# A minibinder against 4a-hydroxytetrahydrobiopterin dehydratase

The target is 4a-hydroxytetrahydrobiopterin dehydratase from Paramecium.

Target sequence: MYRKLTSNSNQAIANVLGLKFLLRDYSEIAQKQFTKLSQDEVNQLLIIQELDENWNLNVNSLSRKYQFLKFQDSFSFMSQISQIADQMKHYPKWFNKNGLVQMDLMSPEAQGVTFKDVILAHSAEHIAQVIMSQPKTSIFDNCDIHLENLISSWNNNYQRIQGLNHVFERSVNYI

Starting binder: MRRPRPLFAFRSRDGSLEIRYFKDKNGRKRFIAVLLDEDGKVKERAEISSSEAFDYFLLVRSE

Predicted structure:
């Protein structure tokens, strides 16, 4: 009787690759592979990583714009990307203004796109999706209350400073 | 048995492993890993995830 080969085939494929499926630390794998990818290879990797609809493949780079609702969201995005970039020792070229983040990824040592760029792009897409899917609760859950406290603090300091300026003006006038 | 033609495929240096990409009738992305014999005939096949396809692409390309 013919048996389904799916589970046996998965083990046979894993055996051919040996222990390579255990190398899931992308930073270690990326350090081994710094060569420039061909345009076809990059396109295939973008499709595999579900980046092909949102990421642009340029001649020697990948690019993407993210539009967040708040500056705090764009800063959180960039802050989380910076941690991954430090771990990979591979850094994006990017621009931020308000909620906009423009990312440009390239490997200068290869003068083009490498696996590092695709990994960082995939990480960025995941982080952006997480941030965009969260309820819009800032670290200032009661933003109006925080603003009122800041305004009150400014007004209190301003009144104190006006009192000091009054005293200072009297001192200057007697010079 | 006839199978859909892959939209792309990539093969290991020794020719023994190939990863094939398809879109099914519903437009979903599907990845098939294939072991090939010395004559290029399919010995084994398994559907893999996109995460596995990426890992295998990286490992195959790094040979």
């Amino acid at each position: 009787m013919y048996r389904k080969l799916t589970s046996n085939s998965n083990q046979a494929i894993a055996n051919v690759l040996g222990l390579k499926f255990l190398l899931r630390d992308y930073s270690e794998i990326a350090q081994k592979q710094f060569t420039k990818l061909s345009q076809d290879e990059v396109n295939q990797l973008l499709i595999i990583q579900e980046l092909d609809e949102n990421w642009n493949l340029n001649v020697n780079s990948l690019s993407r714009k993210y539009q967040f609702l708040k500056f705090q969201d764009s800063f959180s995005f960039m802050s989380q990307i910076s941690q991954i970039a430090d771990q990979m020792k591979h850094y994006p070229k990017w621009f931020n203004k308000n909620g906009l983040v423009q990312m440009d990824l390239m490997s200068p040592e290869a003068q083009g796109v490498t696996f590092k760029d695709v990994i960082l792009a995939h990480s960025a897409e995941h982080i952006a999706q997480v941030i965009m899917s969260q309820p819009k609760t800032s670290i200032f859950d009661n933003c109006d209350i925080h603003l009122e406290n800041l305004i009150s603090s400014w007004n209190n300091n301003y009144q104190r400073i006006q009192g000091l300026n009054h005293v200072f003006e009297r001192s200057v006038n007697y010079i | 048995m006839r199978r859909p033609r892959p939209l792309f495929a990539f093969r290991s240096r020794d020719g023994s492993l190939e990863i094939r990409y398809f879109k099914d009738k519903n437009g979903r992305k599907r990845f098939i890993a294939v072991l090939l014999d010395e004559d290029g005939k399919v010995k084994e096949r398994a559907e893999i995830s996109s995460s596995e396809a990426f890992d295998y692409f990286l490992l195959v390309r790094s040979e």

Nothing here is measured experimentally: all structures and effects on binding are computational predictions.

## The binder's sheet near target I47

The first mutant carries F8->L in the binder's first strand, where the phenylalanine rests against target Q44, I47 and I48. The modelled interface improves, and this becomes the parent sequence. L8 makes no lasting contact, but binder F10 now reaches target Q44 and binder K23 forms a salt bridge with target E53. The gain may therefore come from a resettling of the sheet.

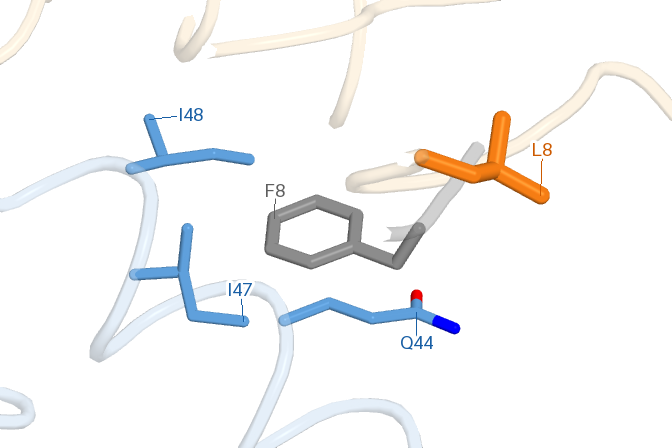
F8->L beside target Q44, I47 and I48, with the old side chain in gray, the new one in orange and target residues in blue. Here and below, any dashes link polar atoms that lie close in one sampled model; some don't hold up in repeat predictions, and the text doesn't count them.

K29->I replaces a third-strand lysine that hydrogen-bonds to the backbone of target I47, lies against E50 and forms a salt bridge with D52. The interface deteriorates sharply in the model, and the binder can no longer be placed with confidence. Isoleucine offers neither a charge nor a side-chain hydrogen-bond donor, which this acidic edge of the target probably requires.

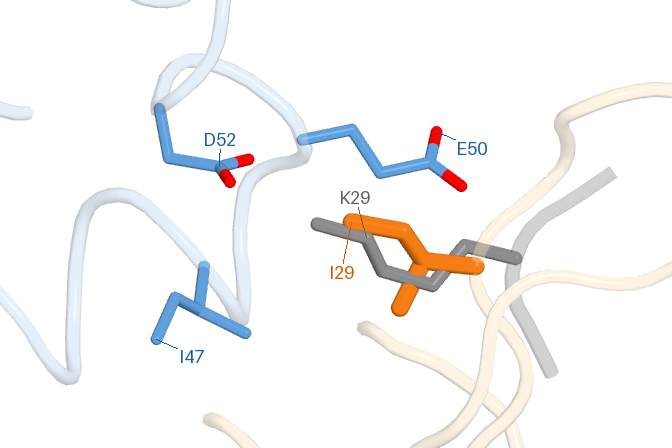
K29->I with target I47, E50 and D52.

## The helix and neighboring strands

The next mutant combines R45->K in the fourth strand with Y56->W and L58->P in the helix. R45 only grazes target L5, S9 and I13, while Y56 touches target I13 and L17. L58 lies against target Q33 and F115, with a backbone hydrogen bond to Q33. Predicted affinity falls. K45 stays peripheral and W56 keeps both partners, but P58 retains only F115, and binder R61 loses its packing against target L37 and E41. Proline tends to distort helices and is the likeliest cause, although it is not tested alone.

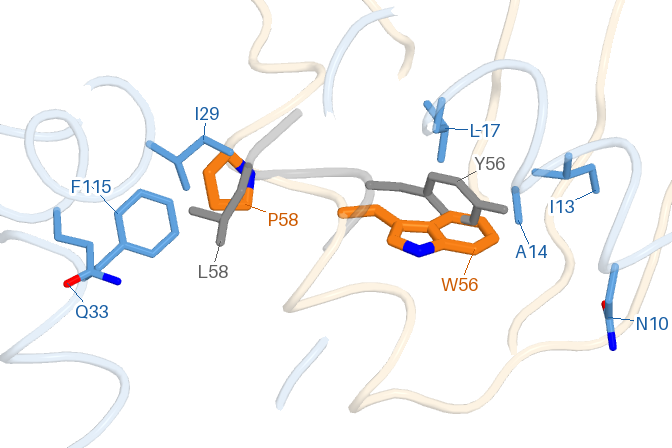
Y56->W and L58->P with target I13, L17, Q33 and F115 among the residues drawn.

D55->E lengthens an acidic helix residue that has no persistent partner on the target. The replacement is computed to be unfavorable. E55 finds no partner either, and binder E44 stops packing against target S9, a small change that does not readily explain the result.

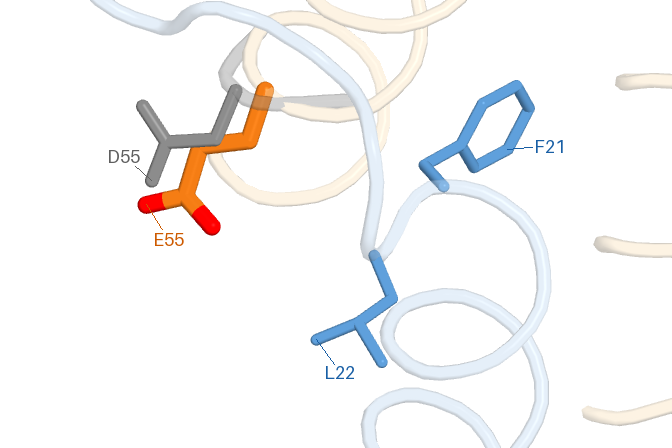
D55->E near target F21 and L22.

Y21->V, L58->F and S62->A come together. Y21, in the second strand, leans on target I47; in the helix, L58 contacts target Q33 and F115, and S62 just brushes Q33. The combination is predicted to stabilize the complex, and all three replacements enter the parent sequence. V21 only skims target I47 and I48, though binder L8 and K29 now pack against I47. F58 adds target I29 to its contacts with Q33 and F115, while A62 meets I29 and makes a backbone hydrogen bond to target R24. Fuller nonpolar packing around I29 is a plausible reason, but the credit cannot be assigned to one replacement.

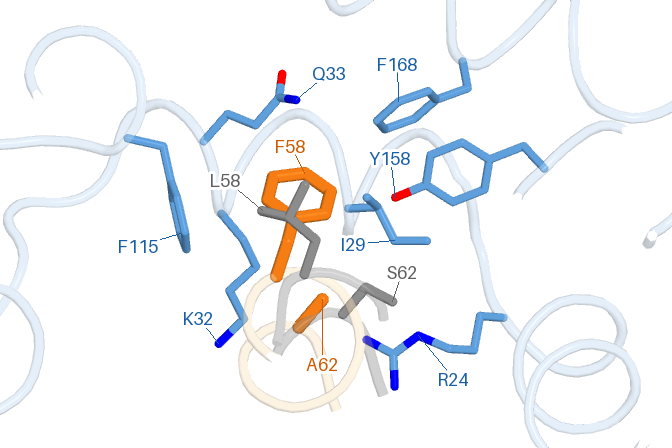
L58->F and S62->A with target R24, I29, Q33 and F115, the old binder laid onto the new pose.

Another mutant joins L7->M in the first strand, E52->R in the helix and E63->D at the C-terminus. L7 scarcely reaches target I47, E52 has no steady contact, and E63 grazes target K20 and R24. Computed binding goes down steeply. Yet M7 packs against I47, D63 forms salt bridges with K20 and R24, and R52 remains unengaged. These contacts do not account for the loss, and they show that added salt bridges are no guarantee of a gain.

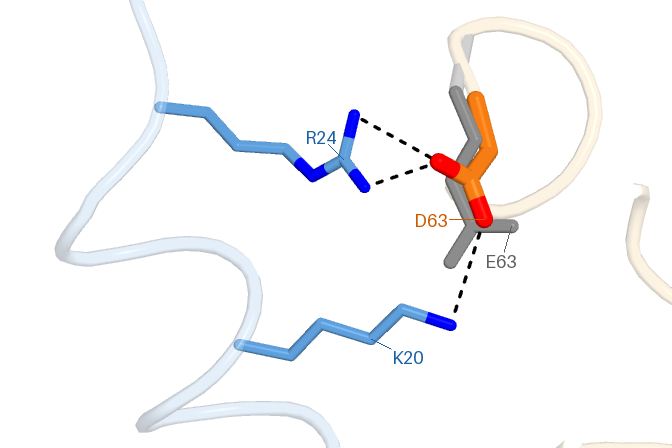
E63->D with target K20 and R24.

Y56->F removes the hydroxyl from a helix residue resting on target L17. The modelled interface deteriorates. F56 keeps L17 and adds target K20, but binder S50 loses its hydrogen bond to the backbone of target I48, and binder E44 trades its bond to target S9 for one to N10. The hydroxyl may help to position the binder indirectly.

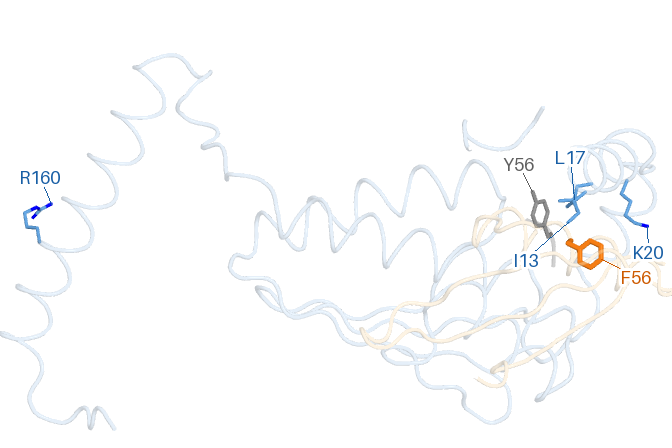
Y56->F with target I13, L17, K20 and R160.

S51->L alters a residue near the start of the helix that makes no lasting contact with the target. Predicted affinity falls. L51 is equally unengaged, and binder L17 separates from target L17. A hydrophobic side chain with nothing to bury against probably has little to offer here.

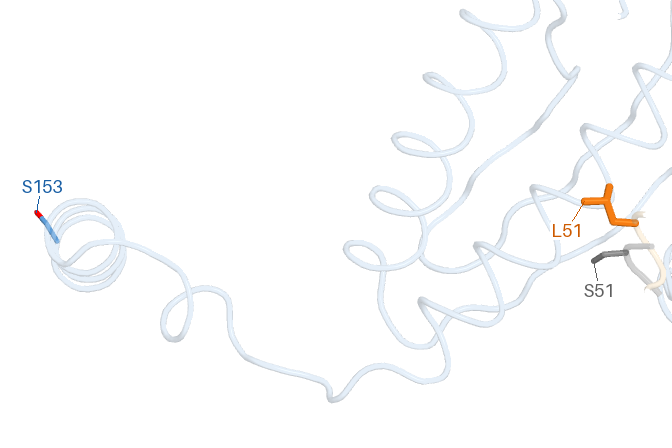
S51->L near target S153.

## Around target I48

K29->I returns, accompanied by the helix replacements A53->S and F57->Q. In the parent sequence, K29 packs against target I47 and pairs with D52, A53 barely reaches target I48, and F57 nestles among target E41, Q44, L45, I48 and F115. The mutant is predicted to destabilize the complex severely, leaving no reliable binding geometry. A polar glutamine seems ill suited to the largely hydrophobic site of F57, but K29->I had the same effect alone, so the other two replacements cannot be judged.

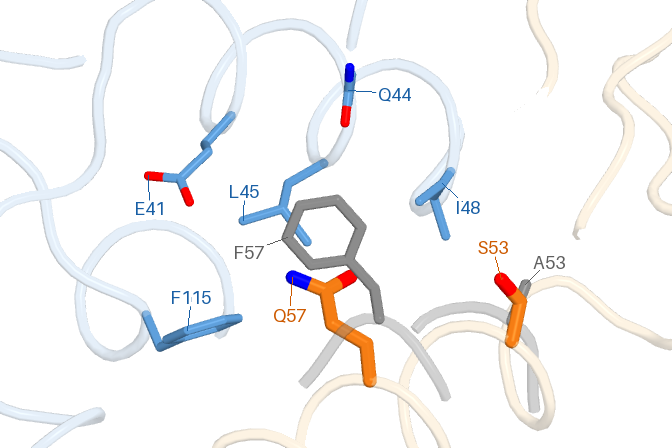
F57->Q and A53->S with target E41, Q44, L45, I48 and F115, the mutant laid onto the earlier design's pose.

S50->A removes a hydroxyl at the start of the helix, where the serine hydrogen-bonds to the backbone of target I48. The replacement is computed to be strongly unfavorable. A50 hardly touches I48, and binder E44 loses its hydrogen bond to target S9. Serine often caps the first turn of a helix, so it may support the binder's own shape as well as the interface.

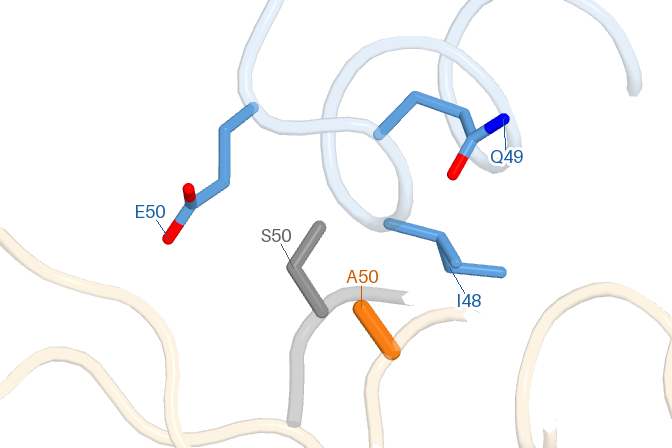
S50->A with target I48, Q49 and E50.

## Along the binder's strands

E44->D shortens the fourth-strand residue that hydrogen-bonds to target S9. Computed binding is essentially unchanged, and the parent sequence keeps E44. D44 has no stable contact, which suggests that this bond contributes little.

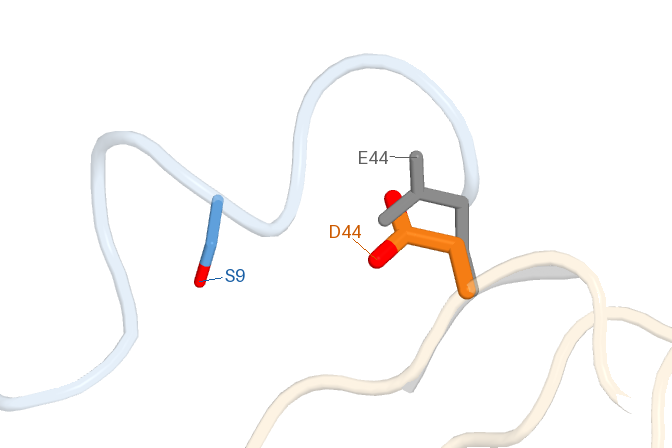
E44->D with target S9.

V21->L enlarges a second-strand residue that lightly touches target I47 and I48. The modelled interface deteriorates markedly. L21 only brushes I47; binder K29 regains its hydrogen bond to the I47 backbone, but the salt bridge from binder K23 to target E53 and the bond from binder S50 to target I48 disappear. Size alone is a poor explanation, since earlier designs accommodate tyrosine here. Valine and tyrosine both favor strands more than leucine does, which may matter.

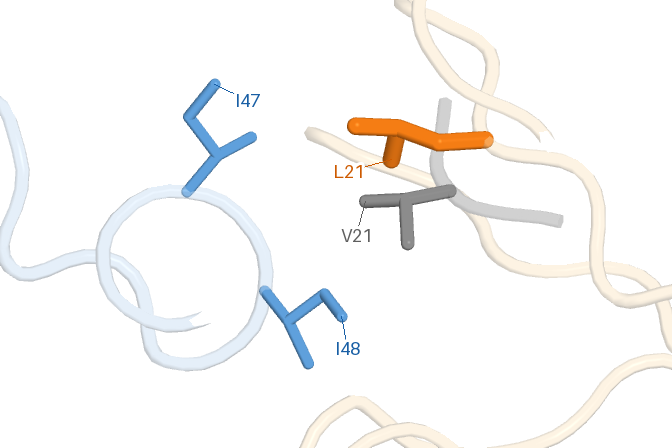
V21->L with target I47 and I48.

F22->Y adds a hydroxyl to the next strand residue, which has no regular contact with the target. Predicted affinity holds about level, and the replacement is not carried forward. Y22 also lacks a partner, and new contacts from binder A46 to target N10 and from binder E52 to target R3 bring no evident benefit.

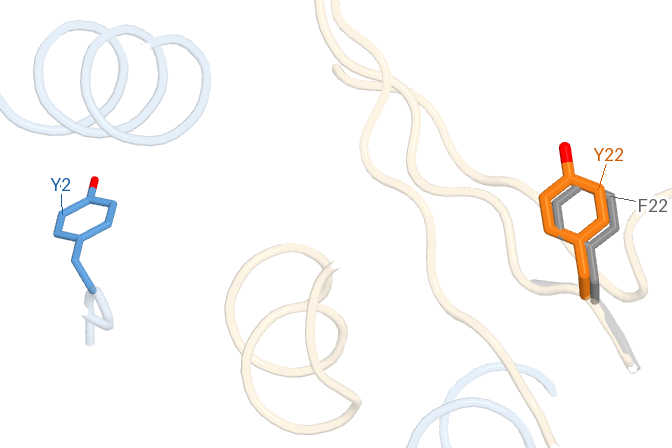
F22->Y near target Y2.

R45->Q neutralizes a fourth-strand arginine that only skims target S9. Computed binding goes down. Q45 has no steady contact, and so small a difference explains little; the arginine may matter through overall charge or the binder's own fold.

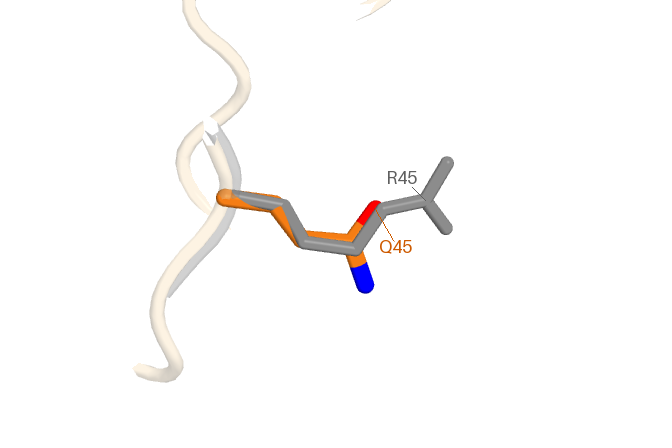
R45->Q with the old binder laid onto the new pose and no target residue close enough to draw.

## Between target Q44 and F115

L8->F restores the original first-strand residue, at a position where leucine now packs against target Q44 and I47. The modelled interface improves, and the mutant becomes the parent sequence. F8 keeps both contacts and adds target I48, while binder A46 gains target N10. The larger ring probably covers this patch more fully. Because the opposite replacement was favorable earlier, the preference appears to depend on the changes at positions 21, 58 and 62. Binder S50 also loses its hydrogen bond to I48, so that bond alone is unlikely to explain the need for serine.

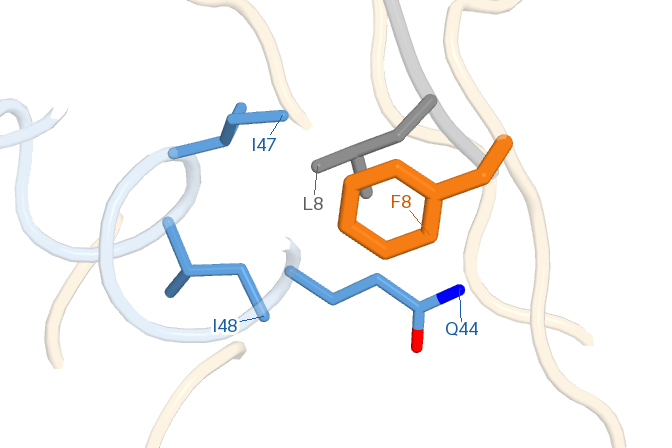
L8->F with target Q44, I47 and I48.

F31->M, F57->L and F58->M exchange three aromatic rings for aliphatic side chains. F31, in the third strand, rests on target I48. In the helix, F57 contacts target E41, Q44, L45, I48 and F115, and F58 contacts target I29, Q33, F115 and W154. Predicted affinity falls sharply. M31 barely reaches I48, L57 keeps only L45, and M58 keeps only F115. Hydrophobicity alone seems insufficient without the broad surfaces of the rings, though their separate contributions are unresolved.

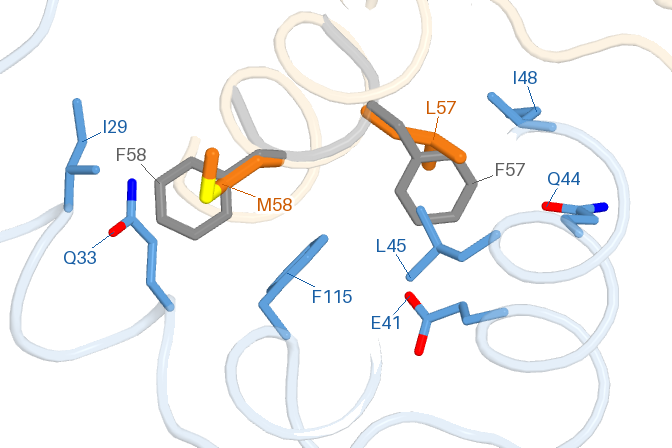
F57->L and F58->M with target I29, Q33, E41, Q44, L45, I48 and F115.

## What the target asks of a binder

The best design overall is the L8->F mutant, which differs from the start by Y21->V, L58->F and S62->A. Its modelled interface is confidently placed and greatly improved over the starting one.

Final binder: MRRPRPLFAFRSRDGSLEIRVFKDKNGRKRFIAVLLDEDGKVKERAEISSSEAFDYFFLVRAE

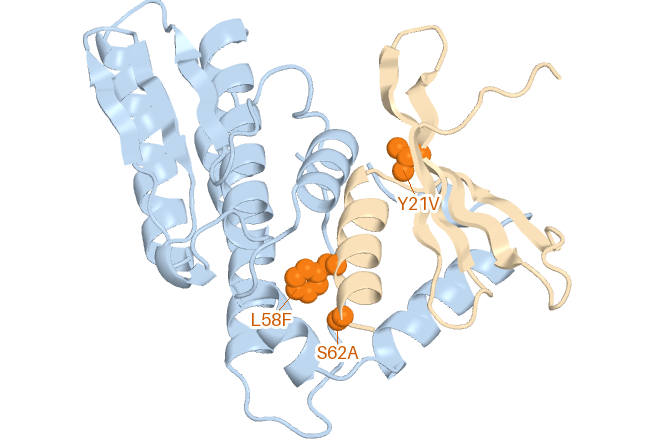
The final complex, with the target in pale blue, the binder in pale orange and the side chains that differ from the start as orange spheres.

The predictions favor a broad aromatic face. Binder F54, F57 and F58 surround target F115 and extend to L45, I119, I29 and W154, while binder F8 and F31 cover the patch around target I47 and I48. Binder L17, L35 and Y56 add packing along the target helix bearing I13, V16 and L17, with tyrosine preferred to phenylalanine at 56.

At the edges, the models favor a lysine at binder position 29, paired with target D52. Binder R61 bonds to target T35, K36 and E41, and binder D14 pairs with target K20, although neither is varied. Serine at 50, valine over leucine at 21, and the original R45, S51 and D55 are also preferred, despite little direct contact.

The predictions argue against removing the charge at 29, trading away the central rings together, or placing leucine at 51 where it has no partner, and probably against proline within the helix. The choice at position 8 is best judged again whenever other interface residues change.